Mutating a minibinder against a Lysinibacillus core-binding domain protein

The target is a core-binding (CB) domain-containing protein from Lysinibacillus, possibly just one domain of it.

Target sequence: MFFLLLKYAISDFLSEKELQNLSGNTLKGYAKFFREFKRWTMEQELTDASEVTQAHIKSYLLHCKNERGNNPTTINVKLKKSQYLF

Starting binder sequence: SEEEENANAALIVGAVGRAVARSGQASREALERYLSMARDVAKKVDPDIRRDVEPVIRELEEKLQ

Here is the predicted structure of the unmutated complex.
């Protein structure tokens, strides 16, 4: 049995990005993007990184499109990610 | 947009695929799945984002040798 906590996979990736001397705005963009993804995966009870599939990823991206509303933070994240062109 | 979706998918695959490749205990099926996903997203993104995925592809290939 193996269980690879998704939150630790995300945290490790973000730590690697900090070592690359990226701009502060770029790092904030990564952090905000993965904070929202992590929140969504917890709501889906998806905690093992190895169980994340392309279907989960597509569902998350559709969720992001469908979360259009009065939440300025969600709108700002999408615009900033577009500007960063990760 | 499709460009943004591809970039976002590549970021997710990069972060999660990196962890899966380095776990040492991922099943062969999981390694193969992530390799396929990583190759697919790498084709669809610009070079800056591809750089996050290409090392993951190499690590997964090495694990599957």

Every structure and every verdict on binding here comes from prediction rather than measurement.

Where does a variant changing the binder's valine 20 to tyrosine stand against the starting design in predicted binding?

Result: Behind it. Val20, in the binder's first helix, rests against the target's Ser50. Tyrosine keeps that contact, reaches the target's Ala49 and hydrogen bonds to the Ser50 backbone, but the binder sits differently. The ring may be too large to fit without disturbing its surroundings, and the starting design stays.

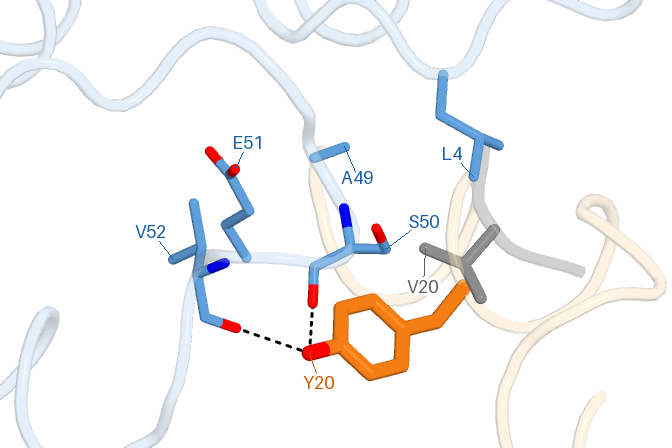
Valine 20 to tyrosine, with the old side chain in gray, the new one in orange and target residues, including Ala49 and Ser50, in blue. Only one of the repeated predictions is pictured each time, with dashes for its possible hydrogen bonds; some don't hold up in repeat predictions, and the text doesn't count them.

Does mutating valine 13 to lysine loosen or tighten the binder's modelled grip?

Result: Loosens it greatly. Val13, also in the first helix, only grazes the target's Ile57, yet with lysine the binder can no longer be placed reliably. A long, charged side chain is probably hard to accommodate beside this hydrophobic residue.

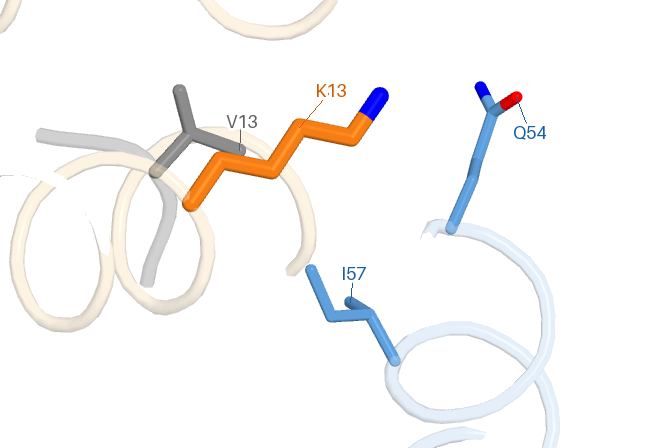
Valine 13 to lysine, with the target's Gln54 and Ile57.

Does changing aspartate 48 to alanine reduce the binder's predicted affinity?

Result: No, it seems steady. In the third helix, neither residue makes lasting contact with the target, which may be why the charge is dispensable. The binder's Tyr34 gains a packing contact with the target's Val52, but the mutation is not kept.

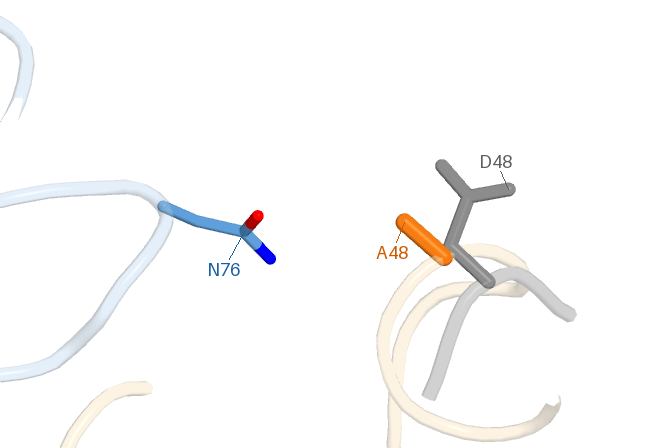
Aspartate 48 to alanine, with the target's Asn76.

Is alanine 15 to isoleucine expected to weaken or strengthen binding?

Result: Weaken it. Ala15, in the first helix, lies against the target's Phe13 and Phe34. Isoleucine also reaches the target's Leu6, Ala9 and Ile10, but the binder moves: its Val16 leaves the target's Ala49, its Ala19 leaves Ala9, and its Arg18 loses a salt bridge to the target's Asp12. The added bulk seems to pry neighboring contacts apart.

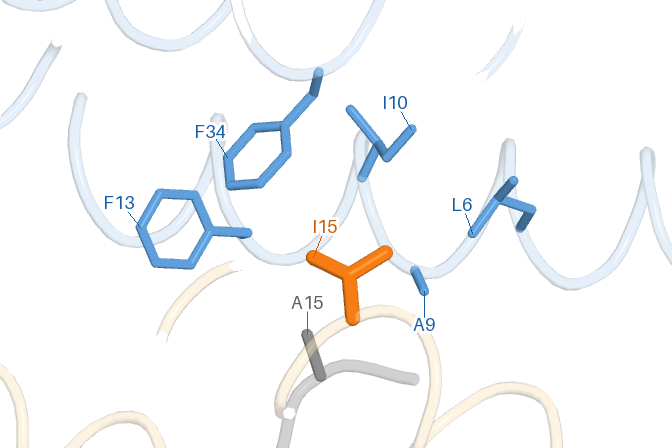
Alanine 15 to isoleucine, with the target's Leu6, Ala9, Ile10, Phe13 and Phe34.

Does the isoleucine 12 to arginine variant retain less predicted affinity than the best design so far?

Result: Yes, far less. From the first helix, Ile12 nestles among the target's Phe33, Phe37, Ile57 and Tyr60. With arginine, no trustworthy bound arrangement emerges. The likely cause is the cost of burying a large, charged group in an aromatic and aliphatic pocket.

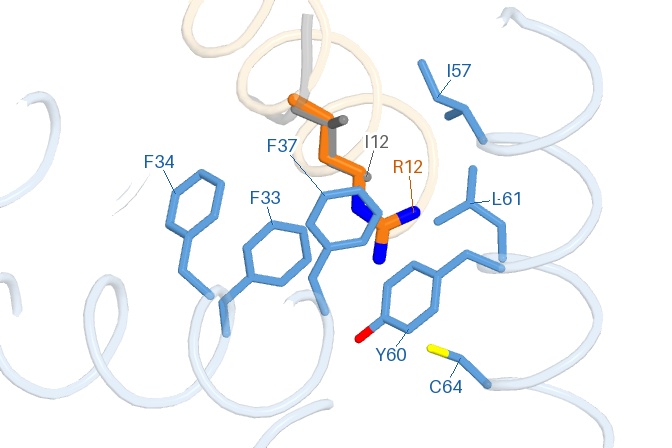
Isoleucine 12 to arginine, overlaid on the earlier design's pose, with the target's Phe33, Phe37, Ile57 and Tyr60.

Where does valine 20 to isoleucine place the binder in predicted binding, relative to the best design so far?

Result: Ahead, and the mutation is carried forward. Isoleucine leans on the target's Ser50 as valine does. Elsewhere, the binder's Leu11 meets the target's Phe34, its Arg18 trades the salt bridge with the target's Asp12 for simple packing, and its Tyr34 loses a hydrogen bond to the target's Ala49 backbone. A little more hydrocarbon may fill the space better, though these mixed changes offer no clear explanation.

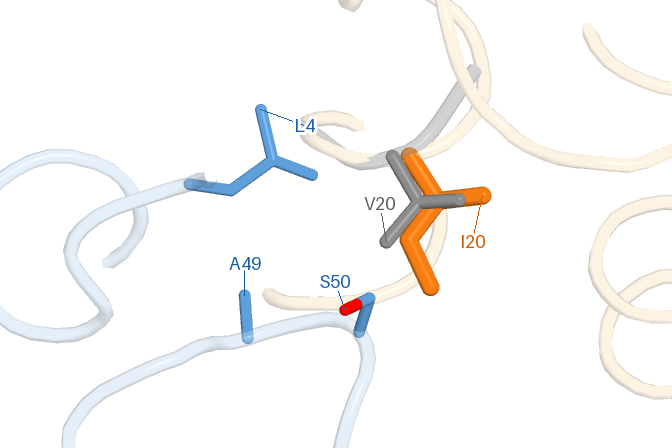
Valine 20 to isoleucine, with the target's Leu4, Ala49 and Ser50.

Does isoleucine 49 to phenylalanine weaken or strengthen the computed grip on the target?

Result: Neither, it is essentially unchanged. Ile49, in the third helix, has no regular partner. Phenylalanine reaches the target's Val77 and Lys80, and the binder's Asp48 meets the target's Tyr84. These apparently peripheral contacts bring no evident benefit, so Ile49 stays.

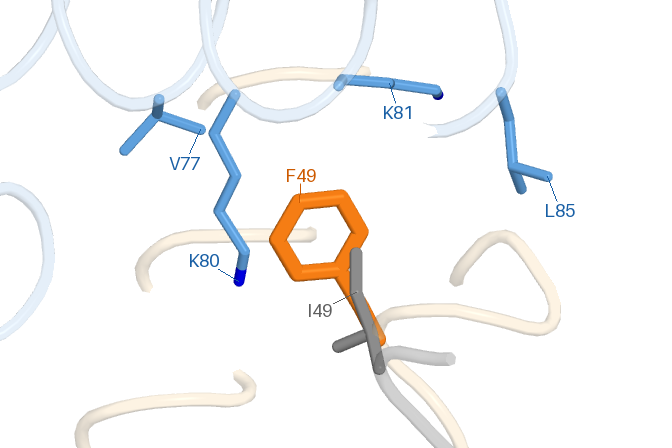
Isoleucine 49 to phenylalanine, with the target's Val77, Lys80, Lys81 and Leu85.

Does glutamine 25 to lysine lower the binder's expected affinity?

Result: No, it appears to hold. Gln25, in the loop after the first helix, touches the target's Phe2. Lysine does too, and the binder's Ala26 joins in. Either side chain can presumably lay its methylene groups against the ring, and glutamine is retained.

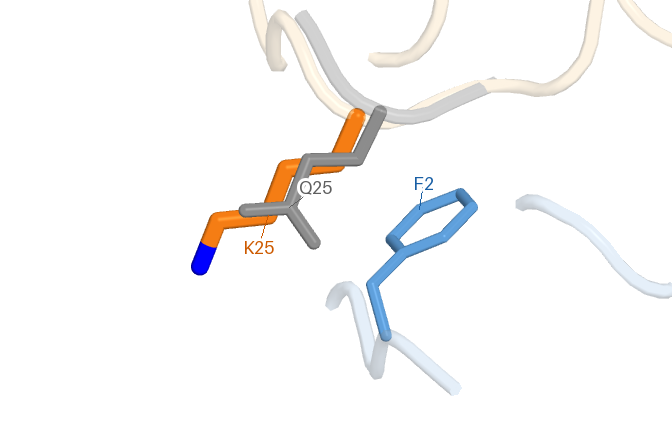
Glutamine 25 to lysine, with the target's Phe2.

Does methionine 37 to asparagine weaken or strengthen predicted binding?

Result: Weakens it. Met37, in the second helix, lies along the target's Gln54. Asparagine keeps that contact and adds a hydrogen bond to it, while the binder's Arg18 regains its salt bridge to the target's Asp12 and its Arg33 bonds to the target's Ser50 backbone. These polar gains may not repay the loss of methionine's longer, nonpolar surface.

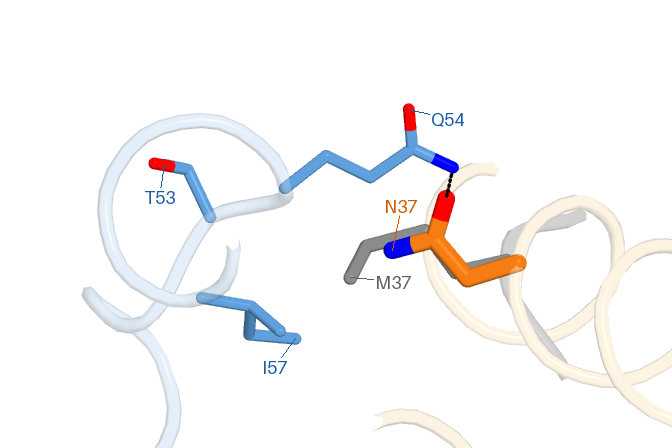
Methionine 37 to asparagine, with the target's Thr53, Gln54 and Ile57.

Does the alanine 15 to glutamine variant hold less computed affinity than the best design so far?

Result: Yes, much less. Glutamine keeps alanine's contacts with the target's Phe13 and Phe34 and adds Ile10, but displaces the binder. Despite some new contacts elsewhere, the binder's Val16 and Ala19 again part from the target's Ala49 and Ala9. Since isoleucine also does worse here, size is the probable problem, with a polar amide among hydrophobic residues perhaps compounding it.

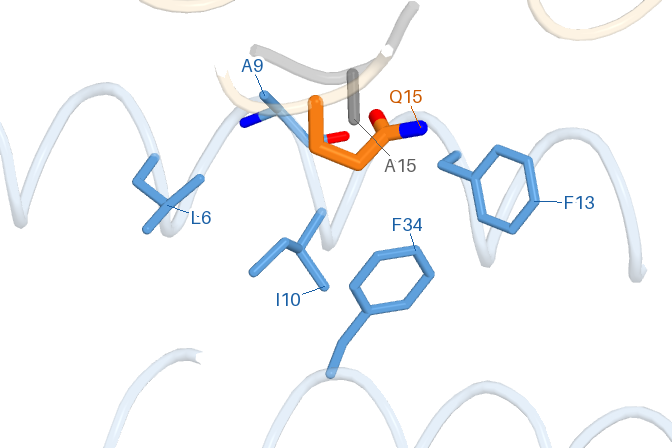
Alanine 15 to glutamine, with the target's Ala9, Ile10, Phe13 and Phe34.

How does the valine 16 to serine variant compare with the best design so far in modelled binding?

Result: It falls far behind. Val16, in the first helix, presses on the target's Ala49, whereas serine only brushes that residue and the target's Leu6 and Ala9. The binder resettles, gaining hydrogen bonds from its Arg33 to the target backbone and losing one from its Tyr34. A small, polar side chain probably leaves a hydrophobic space poorly filled.

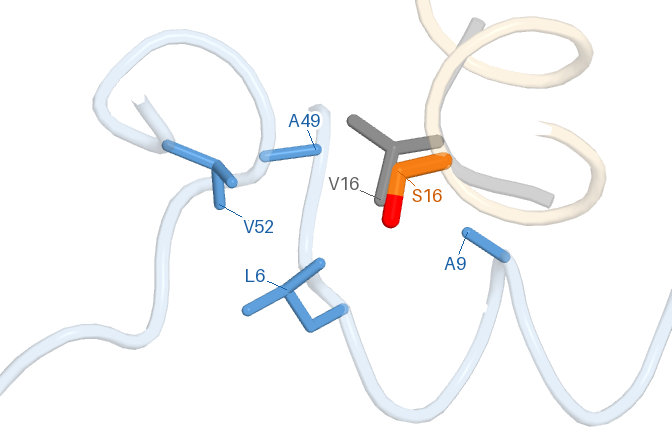
Valine 16 to serine, with the target's Leu6, Ala9, Ala49 and Val52.

Does tyrosine 34 to phenylalanine loosen or tighten the predicted grip?

Result: Tightens it, and the mutation is kept alongside Ile20. In the second helix, Tyr34 hydrogen bonds to the backbone of the target's Val52; phenylalanine, lacking the hydroxyl, simply rests against that residue. The binder adjusts so that its Val16 meets the target's Leu6, its Ile20 meets Ala49 and its Arg18 forms a salt bridge with Asp12, though its Leu11 leaves the target's Phe34. Removing the hydroxyl may let the helices seat more comfortably.

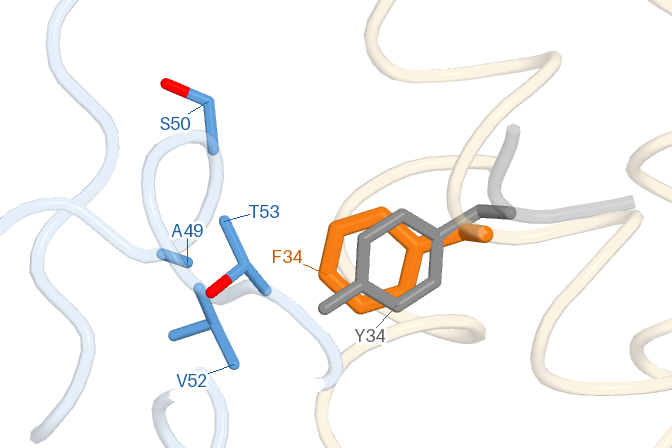
Tyrosine 34 to phenylalanine, with the target's Ala49, Ser50, Val52 and Thr53.

Does glutamine 25 to arginine reduce the modelled affinity?

Result: No, it seems much the same. This loop position switches from the target's Phe2 to Phe3, and the binder's Arg18 loses packing against the target's Glu16. As with lysine, the loop appears tolerant of a long, charged side chain, and Gln25 stays.

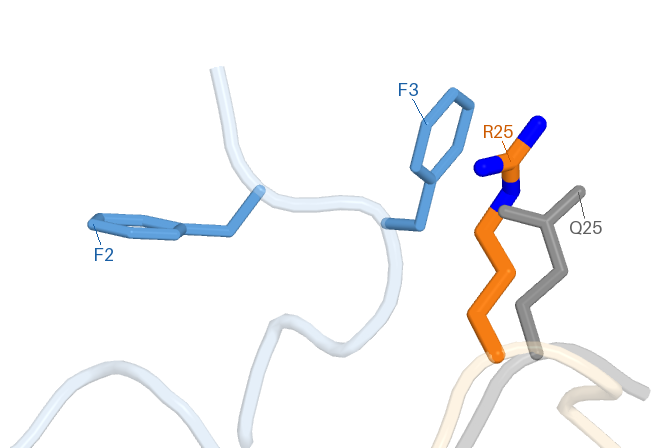
Glutamine 25 to arginine, with the target's Phe2 and Phe3.

Is glutamate 5 to leucine predicted to weaken or strengthen binding?

Result: Neither; it is steady. Glu5, early in the first helix, only skims the target's Leu61 and Lys65 in the best design so far, and leucine just brushes Leu61. The new side chain probably buries too little surface to matter, and it is not adopted.

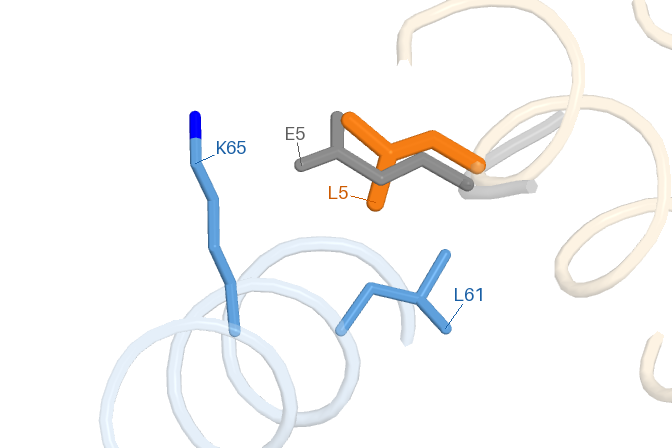
Glutamate 5 to leucine, with the target's Leu61 and Lys65.

Does the aspartate 48 to glutamate variant retain less expected affinity than the best design so far?

Result: No, it retains about the same. Asp48 now touches the target's Tyr84, while the longer glutamate finds no consistent partner. Together with the alanine variant, this suggests that the position contributes little. Aspartate remains.

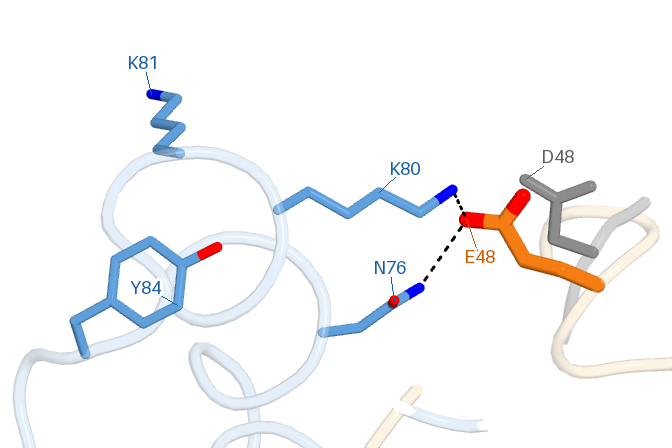
Aspartate 48 to glutamate, with the target's Asn76, Lys80, Lys81 and Tyr84.

Where does the glutamate 5 to asparagine variant stand in computed binding?

Result: Level with the best design so far, which is retained. Asparagine settles against the target's Leu61, where glutamate makes only glancing contact with Leu61 and Lys65. Acidic, hydrophobic and neutral polar residues all fare alike, so little seems to depend on this side chain.

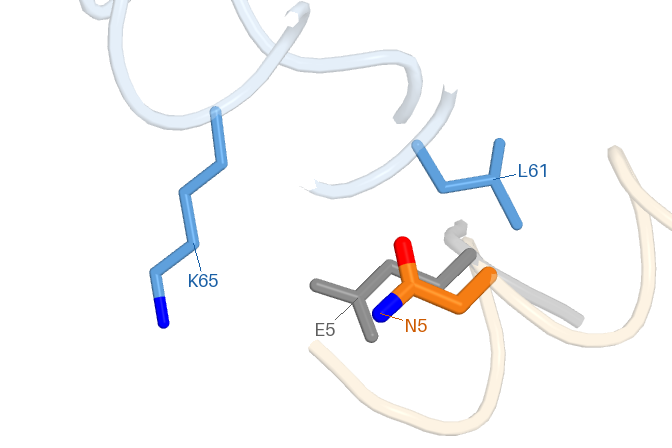
Glutamate 5 to asparagine, with the target's Leu61 and Lys65.

Does isoleucine 49 to threonine weaken or strengthen the binder's modelled hold?

Result: Neither, it is essentially unchanged. Threonine, like isoleucine, forms no persistent contact with the target, and it is not kept. The binder's Arg18 loses its salt bridge to the target's Asp12 at no apparent cost, suggesting that this pairing is not decisive.

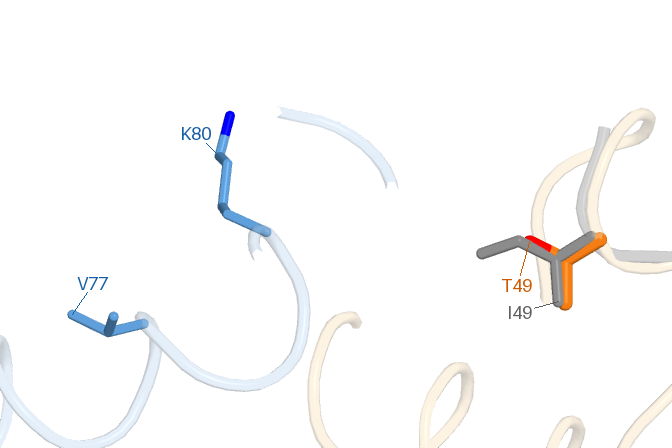
Isoleucine 49 to threonine, with the target's Val77 and Lys80.

Does arginine 33 to asparagine reduce the predicted affinity?

Result: Yes, it seems to fall sharply. From the second helix, Arg33 hydrogen bonds to the backbone of the target's Ser50 and Val52 and lies against Thr53. Asparagine maintains none of these contacts. Arginine's long arm and guanidinium tip suit backbone carbonyl oxygens, and asparagine is probably too short to reach them.

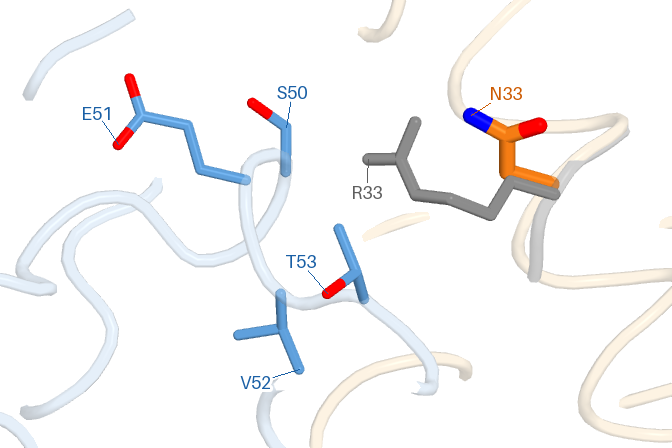
Arginine 33 to asparagine, with the target's Ser50, Glu51, Val52 and Thr53.

Does alanine 19 to phenylalanine weaken or strengthen computed binding?

Result: Strengthens it, and the mutation is kept. Ala19, in the first helix, touches only the target's Ala9, whereas phenylalanine also reaches Leu4, Tyr8 and Ala49. The binder repositions, bringing its Leu11 against the target's Phe13 and Phe34 and its Glu4 into a salt bridge with the target's Arg68. Salt bridges from the binder's Arg18 and Asp52 to the target's Asp12 and Lys17, respectively, are lost. The ring likely fills a hydrophobic hollow that alanine leaves open.

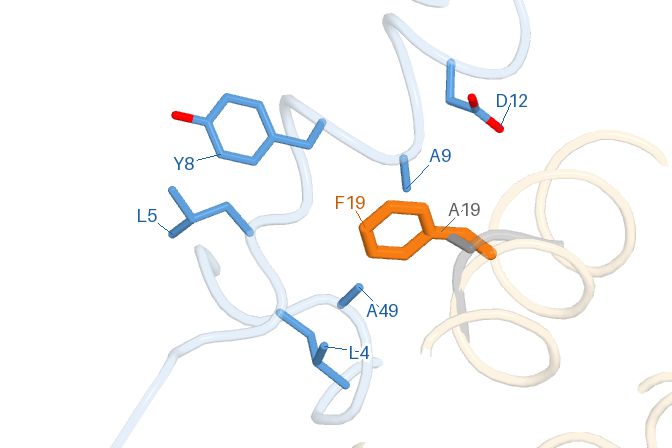
Alanine 19 to phenylalanine, with the target's Leu4, Tyr8, Ala9 and Ala49.

That variant is the best overall, combining valine 20 to isoleucine, tyrosine 34 to phenylalanine and alanine 19 to phenylalanine. It is predicted to bind far better than the starting design, and its interface is modelled with confidence.

Final binder sequence: SEEEENANAALIVGAVGRFIARSGQASREALERFLSMARDVAKKVDPDIRRDVEPVIRELEEKLQ

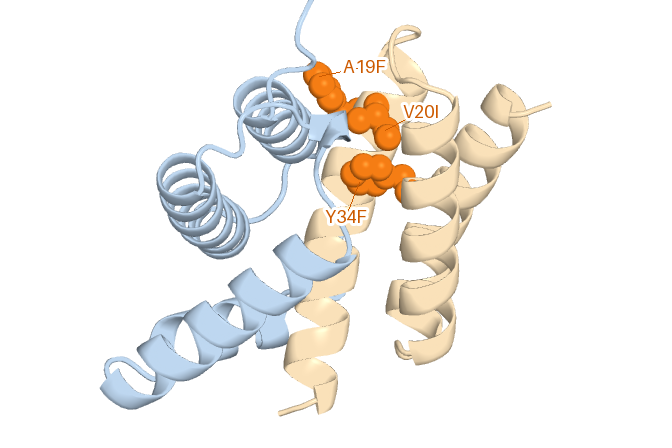
The whole final complex, with the target in pale blue, the binder in pale orange and the side chains that differ from the start as orange spheres.

What, then, does this target want from a binder? The predictions favor a first helix with a hydrophobic face whose side chains are sized to their sites. The binder's Leu11 and Ile12 cover the target's aromatic patch of Phe13, Tyr30, Phe33, Phe34, Phe37 and Tyr60. Binder position 15 does best with a small alanine, position 16 with a nonpolar valine, and position 20 with isoleucine rather than valine or tyrosine. Position 19 rewards an aromatic ring directed toward the target's Leu4, Tyr8, Ala9 and Ala49.

On the second helix, the predictions favor a long hydrogen bond donor, Arg33, to reach the target's backbone at Ser50 and Val52. Beside it, they favor the binder's nonpolar Phe34 and Met37 along the target's Ser50 to Gln54 stretch. Binder positions 5, 25, 48 and 49 appear indifferent to the substitutions tried.

The changes to avoid, by these predictions, are positive charge at 12 or 13, added bulk at 15, a large ring at 20, and short polar residues at 16, 33 or 37. Extra contacts and hydrogen bonds do not by themselves improve predicted binding, which seems to depend more on whether each side chain fits its site while leaving its neighbors well seated.